Q: The target is an EthD domain-containing protein from an Actinomycetes bacterium: MICFLSARRLKPGAFDDFRRAWEPERWPPEAIRAYHLSSPDDENLVVSFGLYEGGLADRERIRDGHGDDAGRLNRIADHVEETLLEGVFEVVEEVEPAGA

The starting minibinder is: MSRREEILERVREALRRKDEFYRENPNAGGDELSGLQFDLMGEVYRNLNRGDLDEAEEYLEEAEEVADELIEKFS

Co-folded model of the target and the binder:
Amino acid sequence: MICFLSARRLKPGAFDDFRRAWEPERWPPEAIRAYHLSSPDDENLVVSFGLYEGGLADRERIRDGHGDDAGRLNRIADHVEETLLEGVFEVVEEVEPAGA
Amino acid sequence: MSRREEILERVREALRRKDEFYRENPNAGGDELSGLQFDLMGEVYRNLNRGDLDEAEEYLEEAEEVADELIEKFS
């Protein structure tokens, strides 16, 4: 399982526009789930990540599987004040809380 | 400033360059170098988390070189 993650500070009030620019053309079959997280103390701080079946060796194929056009990164950048963290990560552990 | 902090400062600078680049270049996002840079940044963080500062810096240098190549290509 791998994770594509970015942490960004958006321009004030830009989440809806950012969210539309962020939307991929399609989701590849490896896609499990994606999240956008916001900070209660700074609504413009957004952590976005997607979880995918596969390993790091699959990252290029998985990325290409979204069918993103050449303009997507420009459209995202229009709404971003600063990117704080970005990368592809391997999920090295999933923790299942003990059943109650 | 520790070596880890210096590497993280360089990462922040690389991300600033990337944001500015995509704001100025409407059609660069489909380029294979954009995906490669994203992958290399992940390797920097993975190696920082393992405490391997030499390897983290090597990946960061490669990411900086890929960014320079991408900017040159679209200049």

All structures and binding effects here are model predictions, so experiments might show something different.

What do p.Gly35Ile and p.Arg46Ser, in the binder's second helix, do?

A: They are predicted to impair binding severely, so the starting design remains the parent. Gly35 grazes target Arg63, and Arg46 grazes target Leu56 and Glu90. The variant has no reliable pose, so neither swap can be singled out.

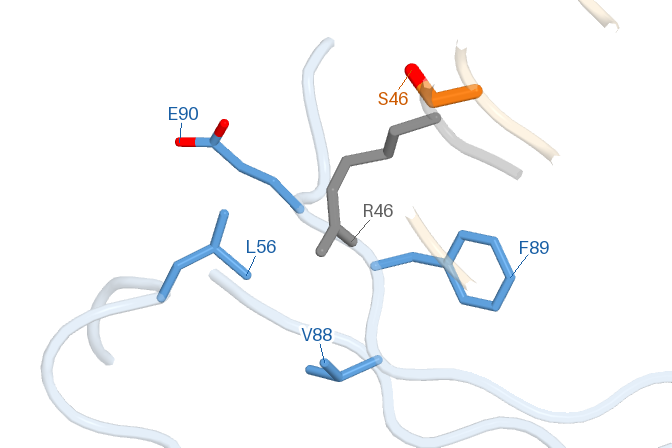
p.Arg46Ser near target Leu56, Val88, Phe89 and Glu90, with the old side chain gray, the new one orange and target residues blue. In every panel, a dashed line is a polar contact in that particular model; the description keeps to bonds found in a majority of the models.

Q: What about p.Asp19Glu with p.Phe38Ile?

A: Predicted binding is greatly impaired, with no dependable pose, and the parent stays. First-helix Asp19 hydrogen-bonds to target Thr83, while second-helix Phe38 rests on target Phe4, Glu86, Gly87 and Val88. A longer acid may overshoot, or isoleucine may cover less than the ring.

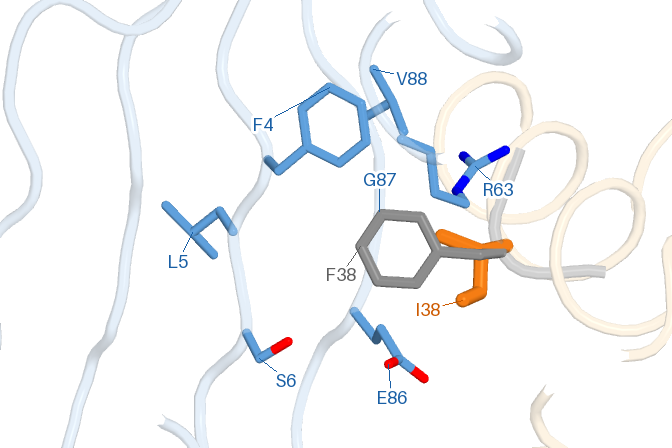
p.Phe38Ile near target Phe4, Glu86, Gly87 and Val88.

Q: And p.Asn25His with p.Met41Leu?

A: Predicted binding is essentially unchanged, so neither is kept. Before and after, binder loop residue 25 only brushes target Asn74, and helix residue 41 only brushes target Glu86.

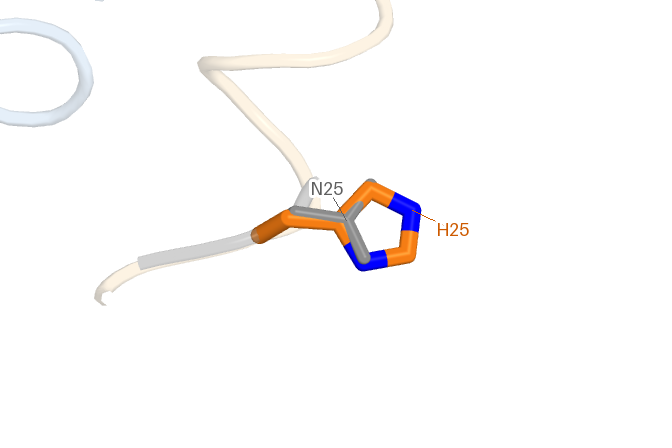
p.Asn25His, with no target residue close enough to draw.

Q: The next step combines p.Ser34Gln, p.Met41Leu and p.Arg46Met in the second helix.

A: These are predicted to improve binding, giving a new parent. Gln34 packs against target Leu73, which serine hardly reached. Met46 settles on target Leu56 and Phe89, greasy neighbors that plausibly suit it better than arginine. Leu41 stays marginal, while binder Glu43 gains a salt bridge to target Arg59. No swap's share is isolated.

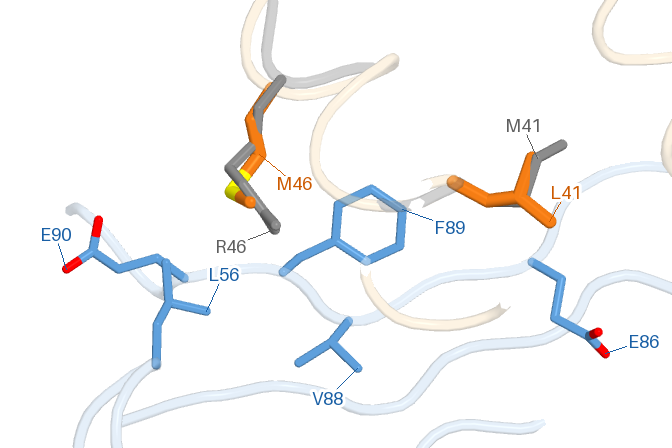
p.Arg46Met and p.Met41Leu near target Leu56, Glu86 and Phe89.

Q: How do p.Tyr22Leu and p.Glu32Pro fare?

A: The pair is predicted to improve binding and is carried forward. First-helix residue 22 trades packing on target Leu73 for Ala77, keeping its backbone hydrogen bond to target Asn74. Residue 32 has no lasting contact either way. Binder Arg23 loses its contacts, but Asn25 and Gly29 gain backbone hydrogen bonds to target Asn74, suggesting that the loop reseats.

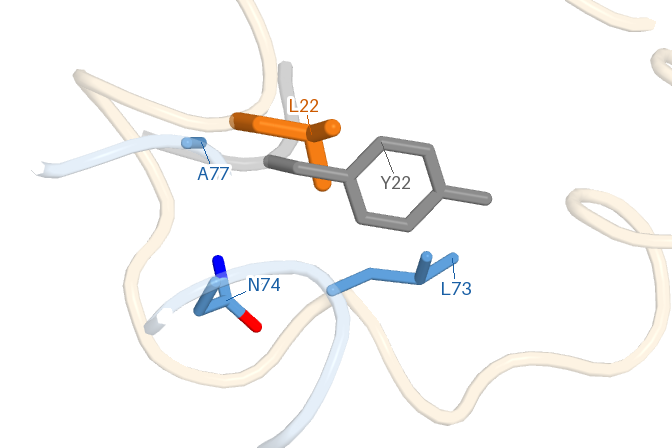
p.Tyr22Leu near target Leu73, Asn74 and Ala77.

Q: What follows from p.Arg23Leu and p.Glu43Trp?

A: Predicted binding holds about level, and the parent is retained. First-helix Leu23 leans on target Ala77, where arginine hardly touched the target. Trp43 replaces the salt bridge with packing on target Arg59 and Val88, perhaps an even exchange.

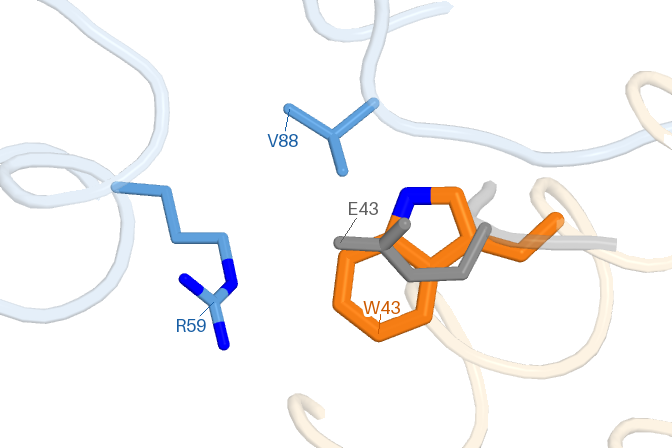
p.Glu43Trp near target Arg59 and Val88.

Q: And p.Pro26Gly with p.Ala28His, in the binder's loop?

A: They are predicted to impair binding sharply and are dropped. Both original residues just skim target Asn74, and no trustworthy pose emerges afterward. Replacing rigid proline with glycine may loosen the loop, though histidine could also contribute.

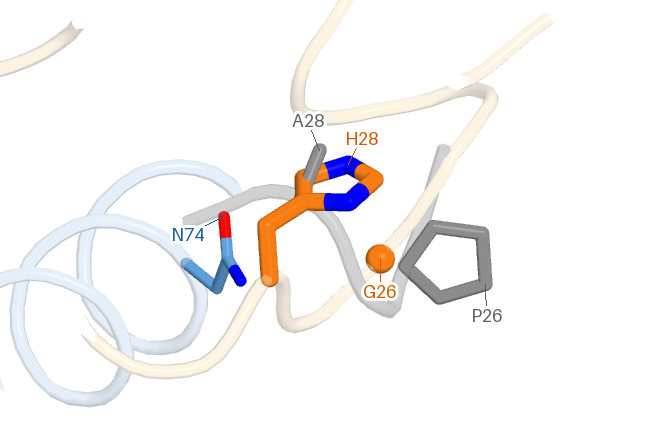
p.Ala28His and p.Pro26Gly near target Asn74.

Q: What about p.Pro26Thr with p.Glu43Arg?

A: The prediction is much impaired binding, so the parent stands. Thr26 gains a backbone hydrogen bond to target Asn74, but Arg43 puts a positive charge beside target Arg59, probably turning attraction into repulsion. Binder Met46 also leaves target Leu56.

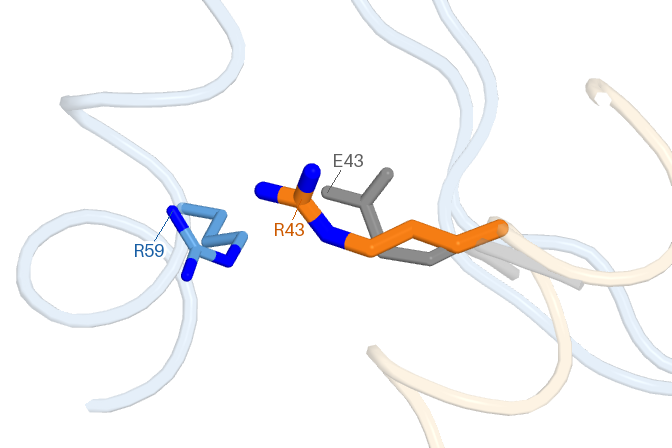
p.Glu43Arg near target Arg59.

Q: Next come p.Arg3Gln and p.Leu36Lys.

A: Together they are predicted to improve binding, and both join the parent. These positions, in the first and second helices, make no steady target contact before or after, so contacts do not explain the gain.

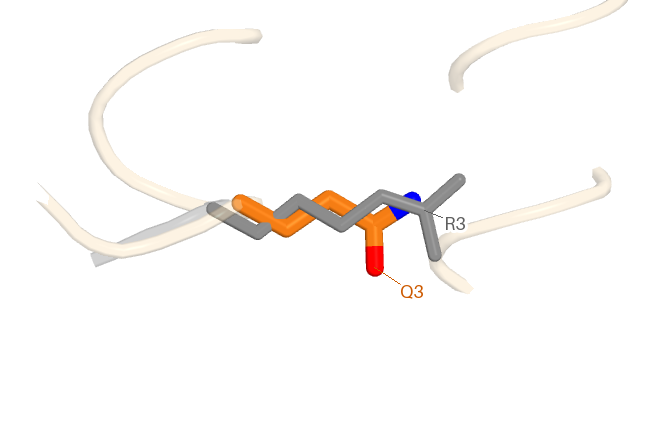
p.Arg3Gln, with no target residue close enough to draw.

Q: What do p.Leu22Pro and p.Pro26Glu do?

A: They are predicted to impair binding heavily, leaving the pose uncertain and the parent in place. Leu22 contacts target Asn74 and Ala77, while Pro26 is peripheral. Proline lacks a backbone NH and may distort the first helix, and the loop again loses its own proline.

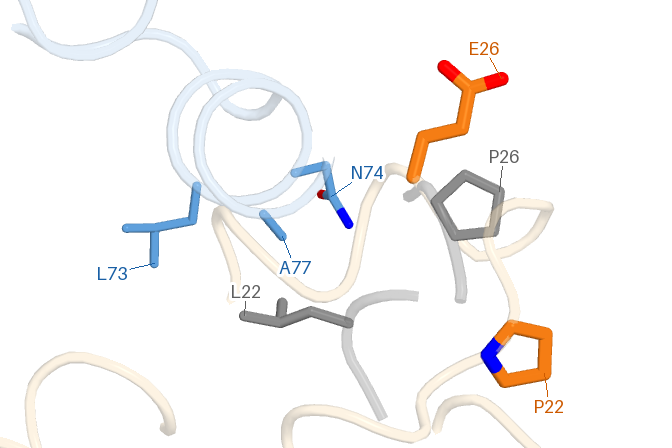
p.Leu22Pro and p.Pro26Glu laid onto the parent's pose, near target Leu73, Asn74 and Ala77.

Q: And p.Gly29Asn with p.Phe38Leu?

A: Binding is predicted to be far weaker, with no credible pose, so both are discarded. Gly29 hydrogen-bonds through its backbone to target Asn74 and may need glycine's flexibility. Leucine, like isoleucine earlier, may not match the ring's coverage around target Phe4 and Val88, though neither is tested alone.

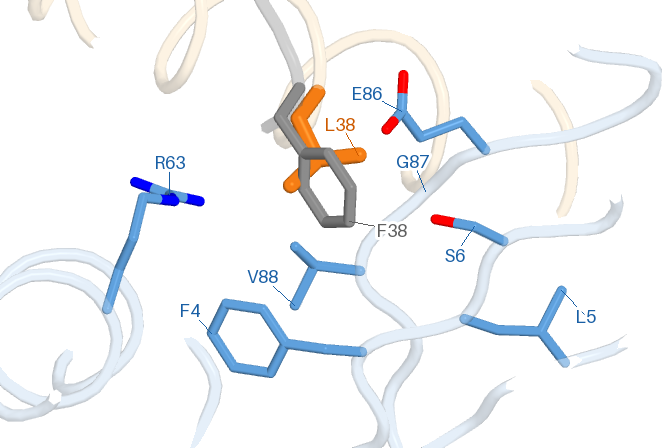
p.Phe38Leu near target Phe4, Glu86, Gly87 and Val88.

Q: How about p.Leu15Thr, p.Glu43Leu and p.Met46Tyr?

A: This step is predicted to impair binding greatly and is not kept. First-helix Leu15 spans target Thr83 through Glu86, whereas the smaller threonine reaches only Thr83. Leu43 forfeits the salt bridge. Tyr46 gives up target Leu56, Phe89 and Glu90, merely grazing Val92. New loop contacts with target Ala70 and Asn74 apparently cannot compensate.

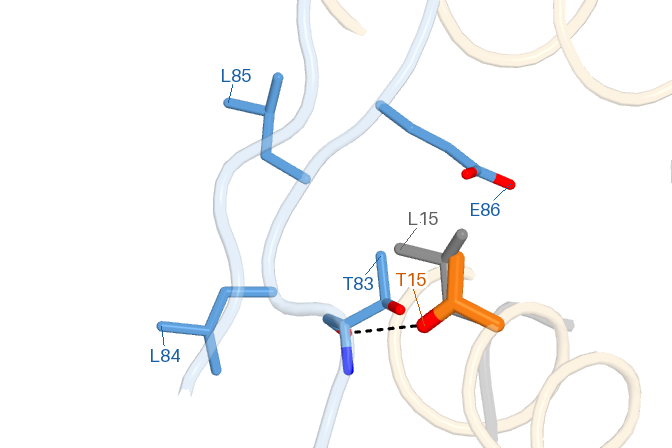
p.Leu15Thr near target Thr83, Leu84, Leu85 and Glu86.

Q: What comes of p.Val11Ala and p.Ile71Val?

A: Improved binding is predicted, making this the parent. Neither position, in the first and third helices, steadily touches the target, but binder Arg12 now packs on target Leu84. Smaller side chains may let the helices settle differently.

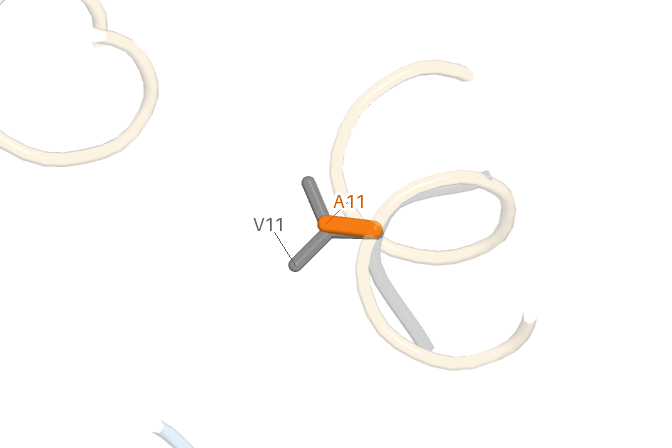
p.Val11Ala, with no target residue close enough to draw.

Q: And p.Gly35Ala with p.Gln37Ser?

A: They make little difference to predicted binding, and the parent stays. Ala35 packs on target Arg63, while residue 37 remains out of contact. Binder Lys18 and Leu41 gain packing on target Glu86, but Arg12 loses its packing on target Leu84.

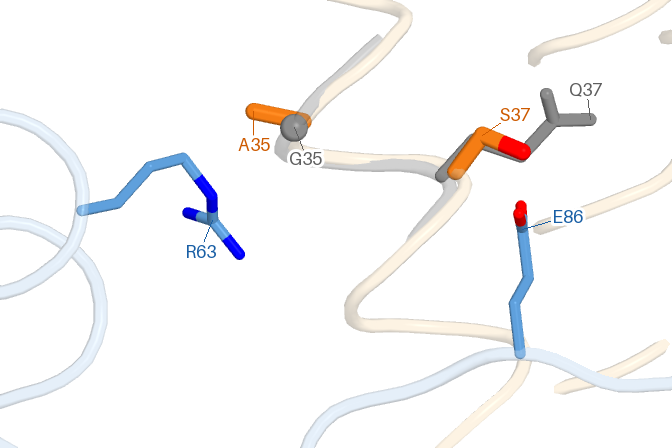
p.Gly35Ala and p.Gln37Ser near target Arg63 and Glu86.

Q: What about p.Arg12Asn, p.Pro26Ser and p.Asp39Trp?

A: The trio is predicted to impair binding severely, lacks a convincing pose and is set aside. Arg12 forms a salt bridge with target Glu82, and second-helix Asp39 pairs with target Arg59 and Arg63. Neutral replacements cannot form these bridges, and Pro26 is lost too, so several causes are plausible.

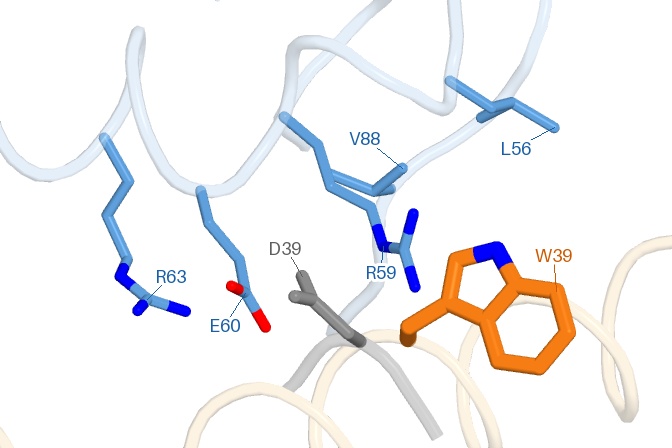
p.Asp39Trp near target Arg59, Glu60 and Arg63.

Q: How does p.Gly35Ala do with p.Glu43Met?

A: That pairing is predicted to impair binding, so the parent holds. Ala35 again meets target Arg63, while Met43 loses the bridge to target Arg59 and only skims Leu56. Unlike tryptophan, it offers little packing in return, which may explain the decline.

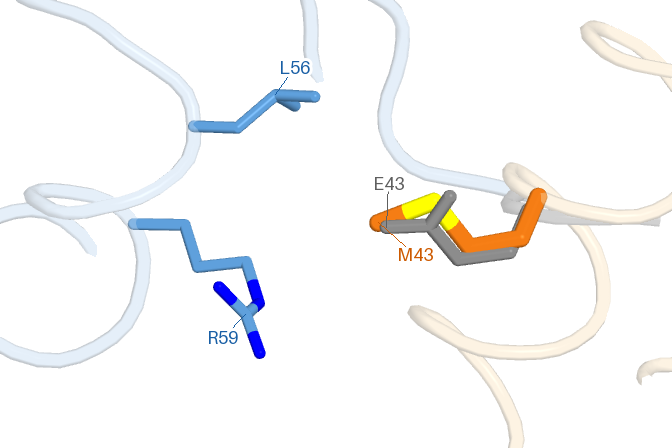
p.Glu43Met near target Leu56 and Arg59.

Q: And p.Gly35Ala with p.Ala67Val?

A: A large impairment of binding is predicted, and neither is kept. Ala35 packs on target Arg63, third-helix residue 67 makes no steady contact, and binder Leu15 slips off target Leu84. Since Ala35 was tolerated earlier, valine may disturb the binder's fold, but contacts leave this unsettled.

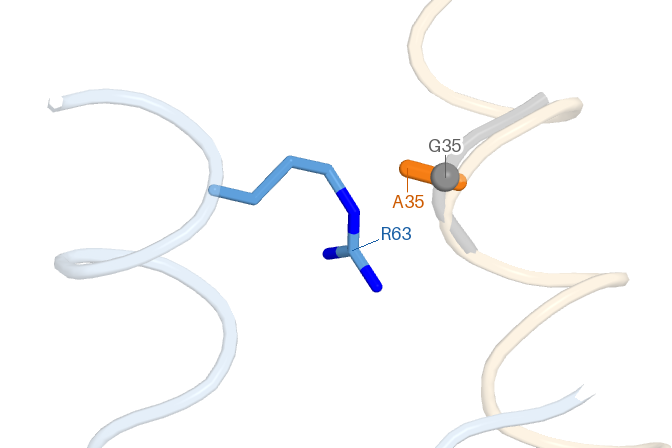
p.Gly35Ala near target Arg63.

Q: Which design comes out best?

A: The parent established by p.Val11Ala and p.Ile71Val, which has a confidently modelled interface and is predicted to bind far better than the start: MSQREEILERAREALRRKDEFLRENPNAGGDPLQGKQFDLLGEVYMNLNRGDLDEAEEYLEEAEEVADELVEKFS

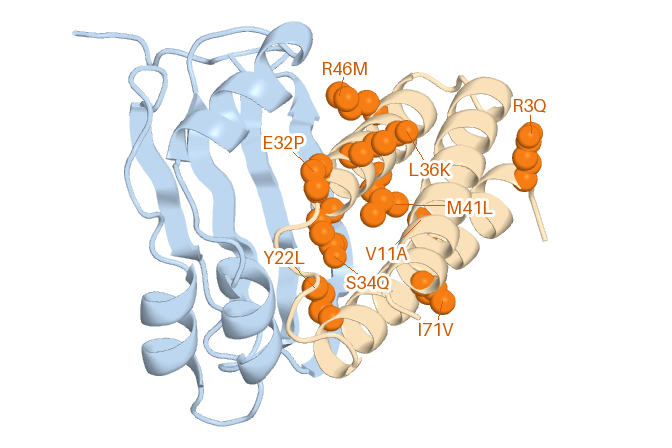
The final complex, with the target pale blue, the binder pale orange and side chains that differ from the start as orange spheres.

Q: What does this target want from a binder?

A: The predictions favor nonpolar packing along the target's strands: binder Leu15 on Thr83 through Glu86, aromatic Phe38 on Phe4 and Glu86 through Val88, Tyr45 on Leu85 and Phe89, and Met46 on Phe89 and helical Leu56. Binder Leu22 and Gln34 cover target Ala77 and Leu73.

Around these, they favor complementary polar groups. Binder Arg12 and Lys18 meet target Glu82 and Glu86, and binder Asp19 hydrogen-bonds to target Thr83. Acidic Asp39 and Glu43 face the target's Arg59, with Asp39 also reaching Arg63. The binder's loop, with Pro26 and Gly29 intact, makes backbone hydrogen bonds to target Asn74 and Ala70.

Although the swaps always come in combination, the predictions argue against shrinking Leu15 or Phe38, replacing Pro26, putting proline at 22, placing positive charge beside target Arg59, or giving up a salt bridge without gaining packing.